Client: A tyrosine stands out on a helix of this site, beside a glutamate. The target is a response regulatory domain-containing protein from Pseudomonas: MINKALRIMIADPEHAQRLRLERDLNRQGYYAIAPVPSLSDLLNLVEYGDRGFDLVLMNASLAGTEGFNLDDFCRDHSSVGQVFIYDLPPQQLTIQSAKIDDRLVFSAVQLPEAASIRRLAHKADLSRLSVIS

The starting antibody Fv, numbered sequentially along each chain, is: VH: QVQLVQSGAEVKKPGSSVKVSCKASGGTSRLRYASWVRQAPGQGLEWMGGIYTSLGTTNYAQKFQGRVTITADESTSTAYMELSSLRSEDTAVYYCARSVYRFAPFSFWGQGTLVTVSS VL: DIVMTQSPDSLAVSLGERATINCKSSQSLYDSDFGDNVLAWYQQKPGQPPKLLIYWASNRKSGVPDRFSGSGSGTDFTLTISSLQAEDVAVYYCQQSLSLPQTFGQGTKVEIK

A model of the two together, with the target as the first chain:
């Protein structure tokens, strides 16, 4: 039922938030968690790491570096499944909510709740199965 | 692995233009952020500019603004650099280099294209 | 423009000894949004394009021998070759890509003493 091998990154500069999200995922049976505090650590693992991620939970603040583009990130990394961007400033939501890649989900919510994380993990699991052939 | 293959050496007259190509080949790779870096004989490396190939957004070093044009054709995975109003000081090896983002390192380099501007 | 200054300009080191190359930037290369120093090191042998060794100050590129390491932060960076081998004879460049235009150090030639 639950794929315990699902690889999940939590990219958030706030330690307490990373810890809470990891604990919520652990309670749901997901233990392959990579918490990272920075865009550089995220990119090091995704661009130069051995294996991609089925789900990335990313605080929108990390996408603020000039020259980083989320659409290009998803387009160029078939090894990254679903990407959930949270804590998006409300004034940016309208622009970011434009459908660029169906693997991207944007939200103004400060920190995703356990139910949202469960739905995202399930969607990531289903997407992984459809790509495996 | 991704390989960057550049067009061949060129000999040009002062005042003319040159256009160098850089094609990504090997595997299923895109250029992403393609940069042009030149090296005059016996000298160091000089970044000229770059392009996000998916967006077409360019960045140019001020020194070359107005003389350099960088373009890309995503359907062929090819970037181009055109340098106009050539002078003898433009004699150099011109490299293309690929990074995943503007701030990322140049992980892949083309073989270089010698451009000789002879008076 | 961010000026990158390497020292020394050339360096002669006996086989198996440590080689140390310094790079100083005119401005901090740390970017708080990115979360690291936007500094890379390249090796260039005669007639060849540059080859990436170290990215973001201290990360060794896959396939680069363990004897190469990068350190430093802010404005002061170091490339260390812990035990020089014959194939390490080359020119080494540091490079910043934090600000446009991207800039390189002037290069450091490493030779066998």
């Amino acid at each position: 039922m639950i794929n315990k091998a699902l690889r999940i990154m939590i990219a958030d500069p706030e330690h307490a938030q990373r810890l809470r999200l990891e604990r919520d995922l652990n309670r749901q049976g997901y233990y392959a968690i990579a918490p990272v505090p920075s865009l550089s650590d995220l990119l090091n693992l995704v661009e130069y790491g051995d294996r991609g991620f089925d789900l990335v939970l990313m605080n929108a603040s990390l996408a603020g570096t000039e020259g980083f583009n989320l659409d290009d990130f998803c387009r160029d990394h078939s090894s990254v499944g679903q990407v959930f961007i949270y804590d998006l400033p409300p004034q940016q939501l309208t622009i970011q909510s434009a459908k660029i890649d169906d693997r991207l989900v944007f939200s103004a919510v400060q920190l995703p709740e356990a139910a949202s994380i469960r739905r995202l993990a399930h969607k990531a699991d289903l997407s992984r199965l459809s790509v495996i052939s | 692995q991704v390989q960057l293959v550049q067009s061949g050496a060129e000999v040009k007259k002062p005042g003319s233009s040159v256009k160098v190509s850089c094609k990504a080949s090997g595997g299923t790779s895109r250029l992403r952020y393609a940069s042009w870096v030149r090296q005059a004989p016996g000298q160091g490396l000089e970044w000229m500019g770059g392009i996000y190939t998916s967006l077409g957004t360019t960045n140019y070093a001020q020194k070359f603004q107005g003389r350099v044009t960088i373009t890309a054709d995503e359907s062929t995975s090819t970037a181009y650099m055109e340098l106009s109003s050539l002078r003898s000081e433009d004699t150099a090896v011109y490299y293309c280099a690929r990074s995943v983002y503007r701030f990322a390192p140049f992980s892949f380099w083309g073989q270089g294209t010698l451009v000789t501007v002879s008076s | 423009d961010i000026v990158m200054t390497q020292s020394p300009d050339s360096l002669a080191v006996s086989l198996g000894e440590r080689a140390t190359i310094n790079c100083k930037s005119s401005q901090s290369l740390y970017d708080s949004d990115f979360g690291d120093n936007v500094l890379a090191w390249y090796q260039q042998k005669p007639g060849q394009p540059p080859k990436l060794l170290i990215y973001w100050a201290s990360n060794r590129k896959s396939g680069v021998p363990d004897r190469f390491s990068g350190s430093g932060s802010g404005t002061d960076f170091t490339l260390t070759i812990s035990s020089l081998q014959a194939e390490d004879v080359a020119v080494y460049y540091c490079q910043q890509s934090l600000s446009l235009p991207q800039t390189f150090g002037q290069g450091t030639k490493v030779e066998i003493k």

Consultant: That tyrosine is the target's Y48, and the site also includes the acidic E47, D72 and D76. Every structure here is predicted, and every outcome is computed from those structures, not measured.

Client: What happens with heavy Y52D and L55R in CDR-H2? Y52 packs against target G67 and hydrogen-bonds to its backbone, while L55 grazes N69.

Consultant: This variant outperforms the starting design in silico and becomes the parent. D52 makes no lasting contact, but R55 packs against N69, and heavy Y33 now bonds to G67's backbone. Arginine plausibly suits this acidic neighborhood, though neither substitution is isolated.

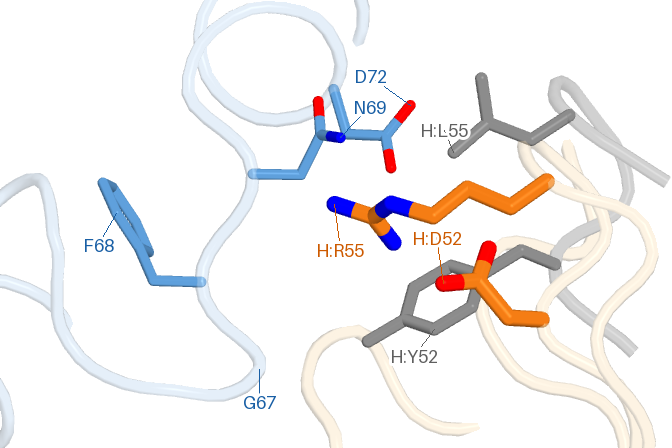
Heavy L55R and Y52D near target G67, F68, N69 and D72, with old side chains gray, new ones orange and target residues blue. Dashes in these pictures mark polar contacts in a single prediction; the text goes by what most predictions agree on, which may be fewer bonds.

Client: And heavy S54Y and R102N with light F34Y? S54 hydrogen-bonds to target D72, and R102 brushes G67. F34 rests on L39 and S40, bonding to S40 through its backbone.

Consultant: Together they are predicted to diminish binding sharply, so the parent stays. No reliable pose emerges. Larger side chains at heavy 54 or light 34 might crowd the interface, but the cause is unresolved.

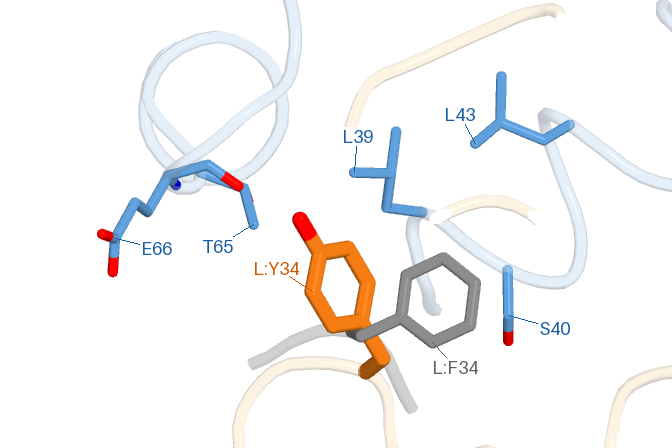
Light F34Y, laid onto the parent's pose, near target L39, S40, L43, T65 and E66.

Client: What about heavy S54N with light W56L? The serine bonds to target D72, and the CDR-L2 tryptophan lies against S40, L43, N44 and Y48.

Consultant: The variant underperforms badly in silico and is dropped. Its placement is uncertain. Leucine probably cannot cover the helix as tryptophan's broad ring does, although S54N may contribute.

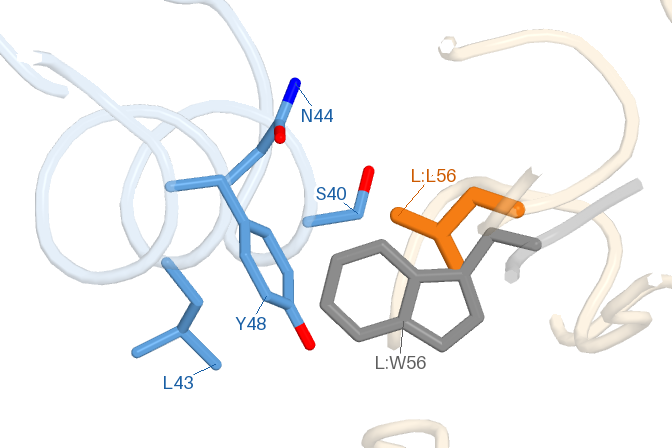
Light W56L near target S40, L43, N44 and Y48.

Client: Heavy V100, in CDR-H3, packs against target E47. What does V100A do?

Consultant: Predicted binding is essentially unchanged, and the parent keeps valine. Alanine still reaches E47, suggesting that a small side chain suffices. Elsewhere, heavy R32 gains a bond to D76's backbone while heavy S54 loses its bond to D72.

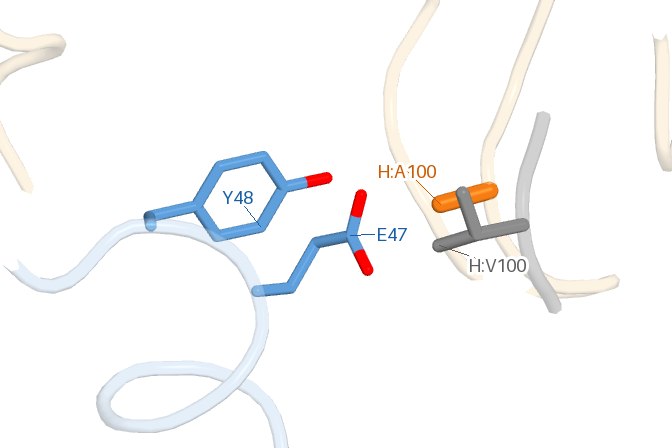
Heavy V100A near target E47 and Y48.

Client: How about heavy R30Y and Y101L with light Y55D? R30 forms salt bridges with target D72 and D76. Y101 contacts L39, L43 and the E66–F68 loop. Y55 bonds to N44 and packs against it and Y48.

Consultant: This combination falls far below the parent in silico and is set aside. It has no trustworthy pose. Removing a positive charge and adding a negative one probably suits this acidic site poorly, and two aromatic contacts go too.

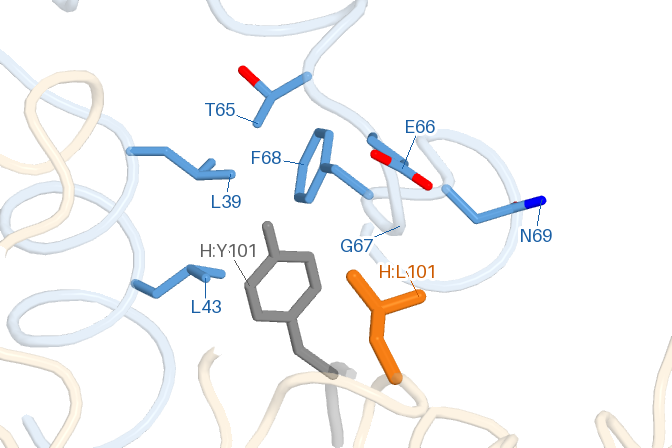
Heavy Y101L, laid onto the parent's pose, near target L39, L43 and T65 through N69.

Client: And heavy S107D? That CDR-H3 serine only skims target Y48.

Consultant: It is predicted to boost binding and is carried forward. Aspartate also only skims Y48, so direct contact doesn't explain the gain. Heavy Y101 shifts from E66 and G67 to bond with E47, and heavy F103 packs against L43, hinting that the loop settles differently.

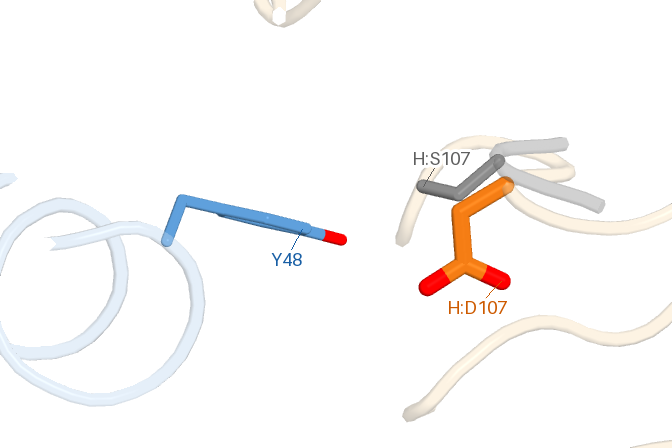
Heavy S107D near target Y48.

Client: What of light F34D and N59R? F34 covers target L39 and S40, and N59, in CDR-L2, hydrogen-bonds to N44.

Consultant: The pair is predicted to diminish binding greatly, and the parent stands. The model cannot place this variant with confidence. Aspartate seems a poor partner for hydrophobic L39, and arginine may be too long for the N44 bond; either could be responsible.

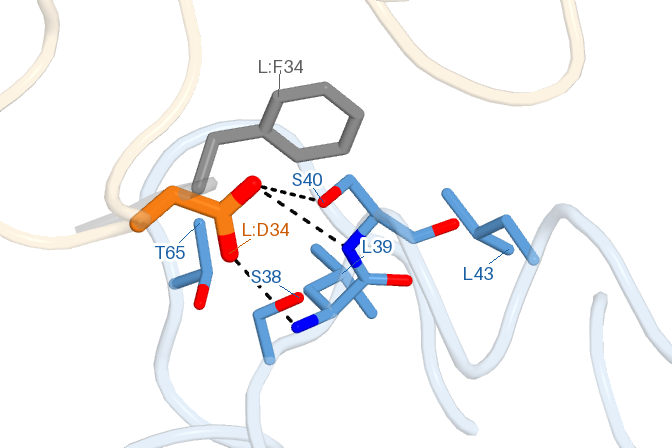
Light F34D near target S38, L39, S40, L43 and T65.

Client: How do heavy T28N and Y101I fare with light D31N? Y101 packs against target L43, E47 and F68 and bonds to E47. The other two have no stable contacts.

Consultant: They outperform the parent in silico, and all three are kept. I101 packs against L43 and G67, while both asparagines stay clear of the target. Heavy R102 gains a salt bridge to E66, as heavy F103 leaves L43, G67 and F68. That bridge may help, but no single substitution earns the credit.

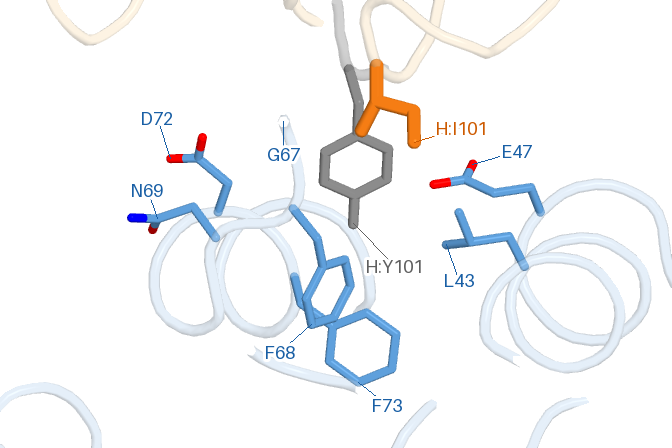
Heavy Y101I near target L43, E47, G67, F68, N69, D72 and F73.

Client: Light D33, in CDR-L1, hydrogen-bonds through its backbone to target T65. What about D33G?

Consultant: The variant roughly matches the parent in silico, so aspartate stays. Glycine makes the same backbone bond, which probably explains why the side chain matters little.

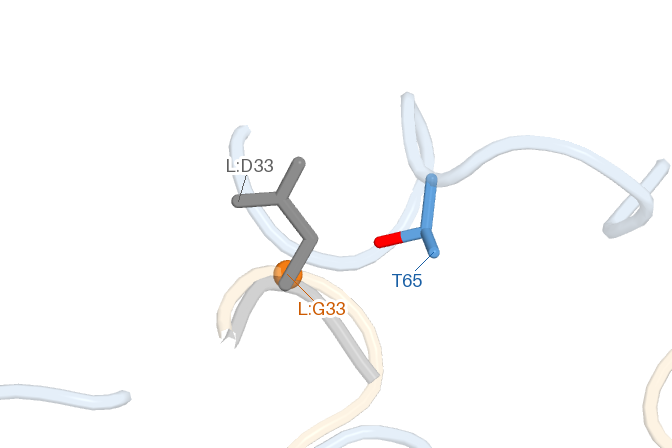
Light D33G near target T65.

Client: And heavy R32W with F103L? R32, in CDR-H1, forms salt bridges with target E47 and D76, while F103 now just brushes E66.

Consultant: This variant underperforms by a wide margin in silico and is discarded. W32 packs against and hydrogen-bonds to D76, but both its salt bridges are gone. L103 lightly touches T65 and E66. Losing the charge between two acids is the likelier cause, though it isn't isolated.

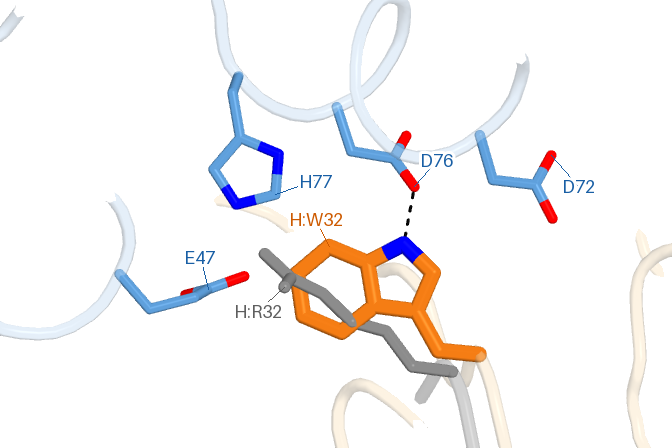
Heavy R32W near target E47, D72, D76 and H77.

Client: What does heavy F106A do? That CDR-H3 phenylalanine has no consistent target contact.

Consultant: It leaves predicted binding about level and isn't adopted. Alanine makes no steady contact either, consistent with a position outside the interface.

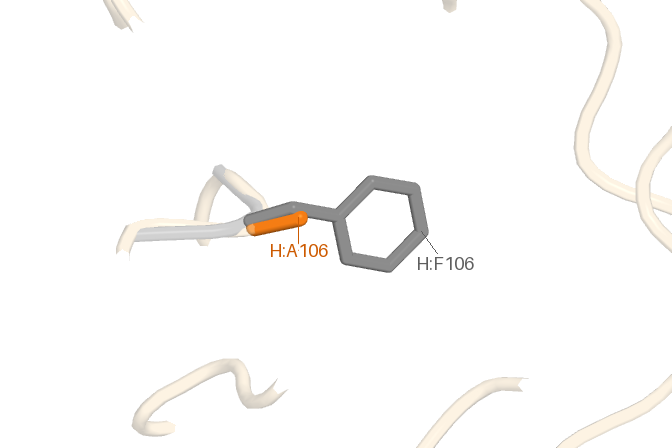
Heavy F106A, with no target residue close enough to draw.

Client: What about heavy S54D with light Y55F? S54 bonds to target D72. Y55, a framework residue, bonds to N44 and packs against N44 and Y48.

Consultant: These are predicted to diminish binding, so the parent remains. D54 gains a salt bridge with R75 but sits near the like-charged D72. F55 keeps the packing and loses the hydrogen bond. Repulsion, the missing hydroxyl or both could explain the decline.

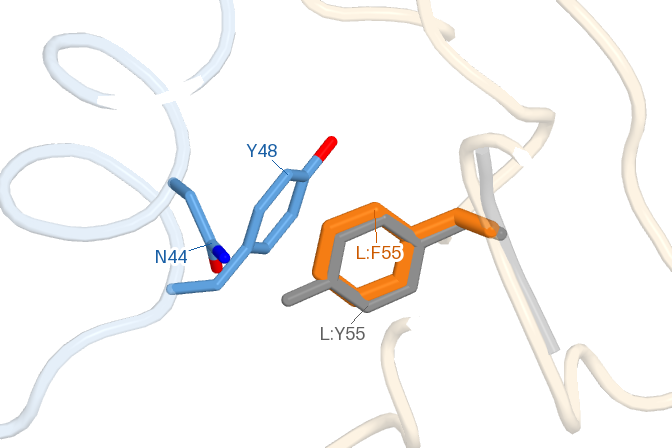
Light Y55F near target N44 and Y48.

Client: And heavy F103L with light K61F and L98N? F103 grazes target E66, K61 grazes Y48, and L98, in CDR-L3, has no steady contact.

Consultant: The trio is predicted to boost binding and becomes the parent. F61 packs against Y48, while L103 only brushes T65 and E66, and N98 makes no lasting contact. The added aromatic packing is a plausible reason, without being isolated. Leucine's acceptance here also points toward R32W as the earlier problem.

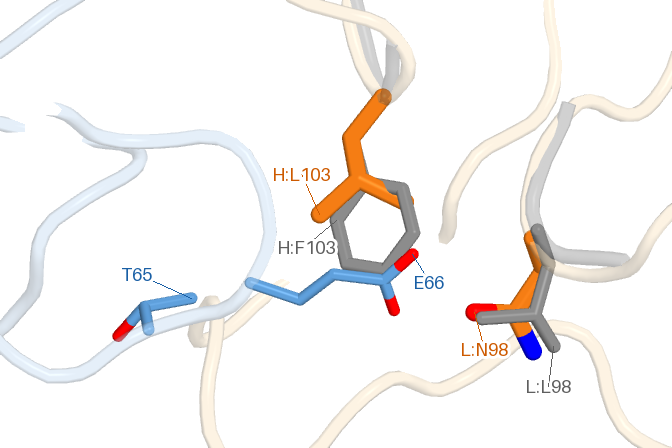
Heavy F103L and light L98N, with target T65 and E66.

Client: How about heavy L103S and P105V with light D36S? L103 lightly touches target T65 and E66, P105 touches Y48 just as lightly, and D36 skims S40.

Consultant: In silico, the variant underperforms severely and is not kept. No dependable pose is found. Such faint contacts don't explain the loss; perhaps these residues, especially the proline, shape their loops.

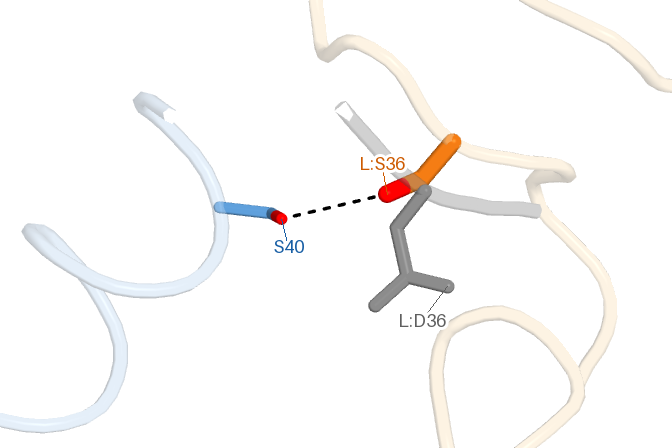
Light D36S near target S40.

Client: Which design comes out best overall?

Consultant: The one carrying heavy T28N, Y52D, L55R, Y101I, F103L and S107D with light D31N, K61F and L98N. It far outperforms the start in silico, with a confidently predicted interface. Its sequence is: VH: QVQLVQSGAEVKKPGSSVKVSCKASGGNSRLRYASWVRQAPGQGLEWMGGIDTSRGTTNYAQKFQGRVTITADESTSTAYMELSSLRSEDTAVYYCARSVIRLAPFDFWGQGTLVTVSS VL: DIVMTQSPDSLAVSLGERATINCKSSQSLYNSDFGDNVLAWYQQKPGQPPKLLIYWASNRFSGVPDRFSGSGSGTDFTLTISSLQAEDVAVYYCQQSNSLPQTFGQGTKVEIK

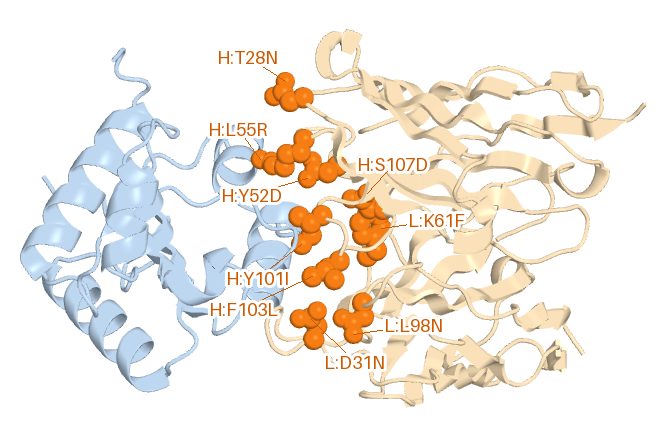
The final complex, with the target pale blue, the binder pale orange and side chains that differ from the start as orange spheres.

Client: So what does this target want from a binder?

Consultant: The predictions favor arginines facing its acids: heavy R32 at E47 and D76, R30 at D76, R55 at D72 and R102 at E66. Small, neutral heavy S54 bonds to D72 and R75.

Along the target's L39–Y48 helix, they favor light-chain aromatics: F34 against L39, S40 and L43, Y55 and W56 against N44 and Y48, and F61 against Y48. Light Y55 and N59 hydrogen-bond to N44, the light 33–35 backbone bonds to T65 and S40, and hydrophobic heavy I101 covers L43 and G67. Heavy 100 and 106 and light 33 tolerate smaller side chains.

They disfavor variants that remove the heavy CDR-H1 arginines, enlarge or charge heavy S54, or replace light F34, Y55 or W56, as well as the one that replaces heavy P105. Each warning comes from combined substitutions, so the individual blame remains an inference.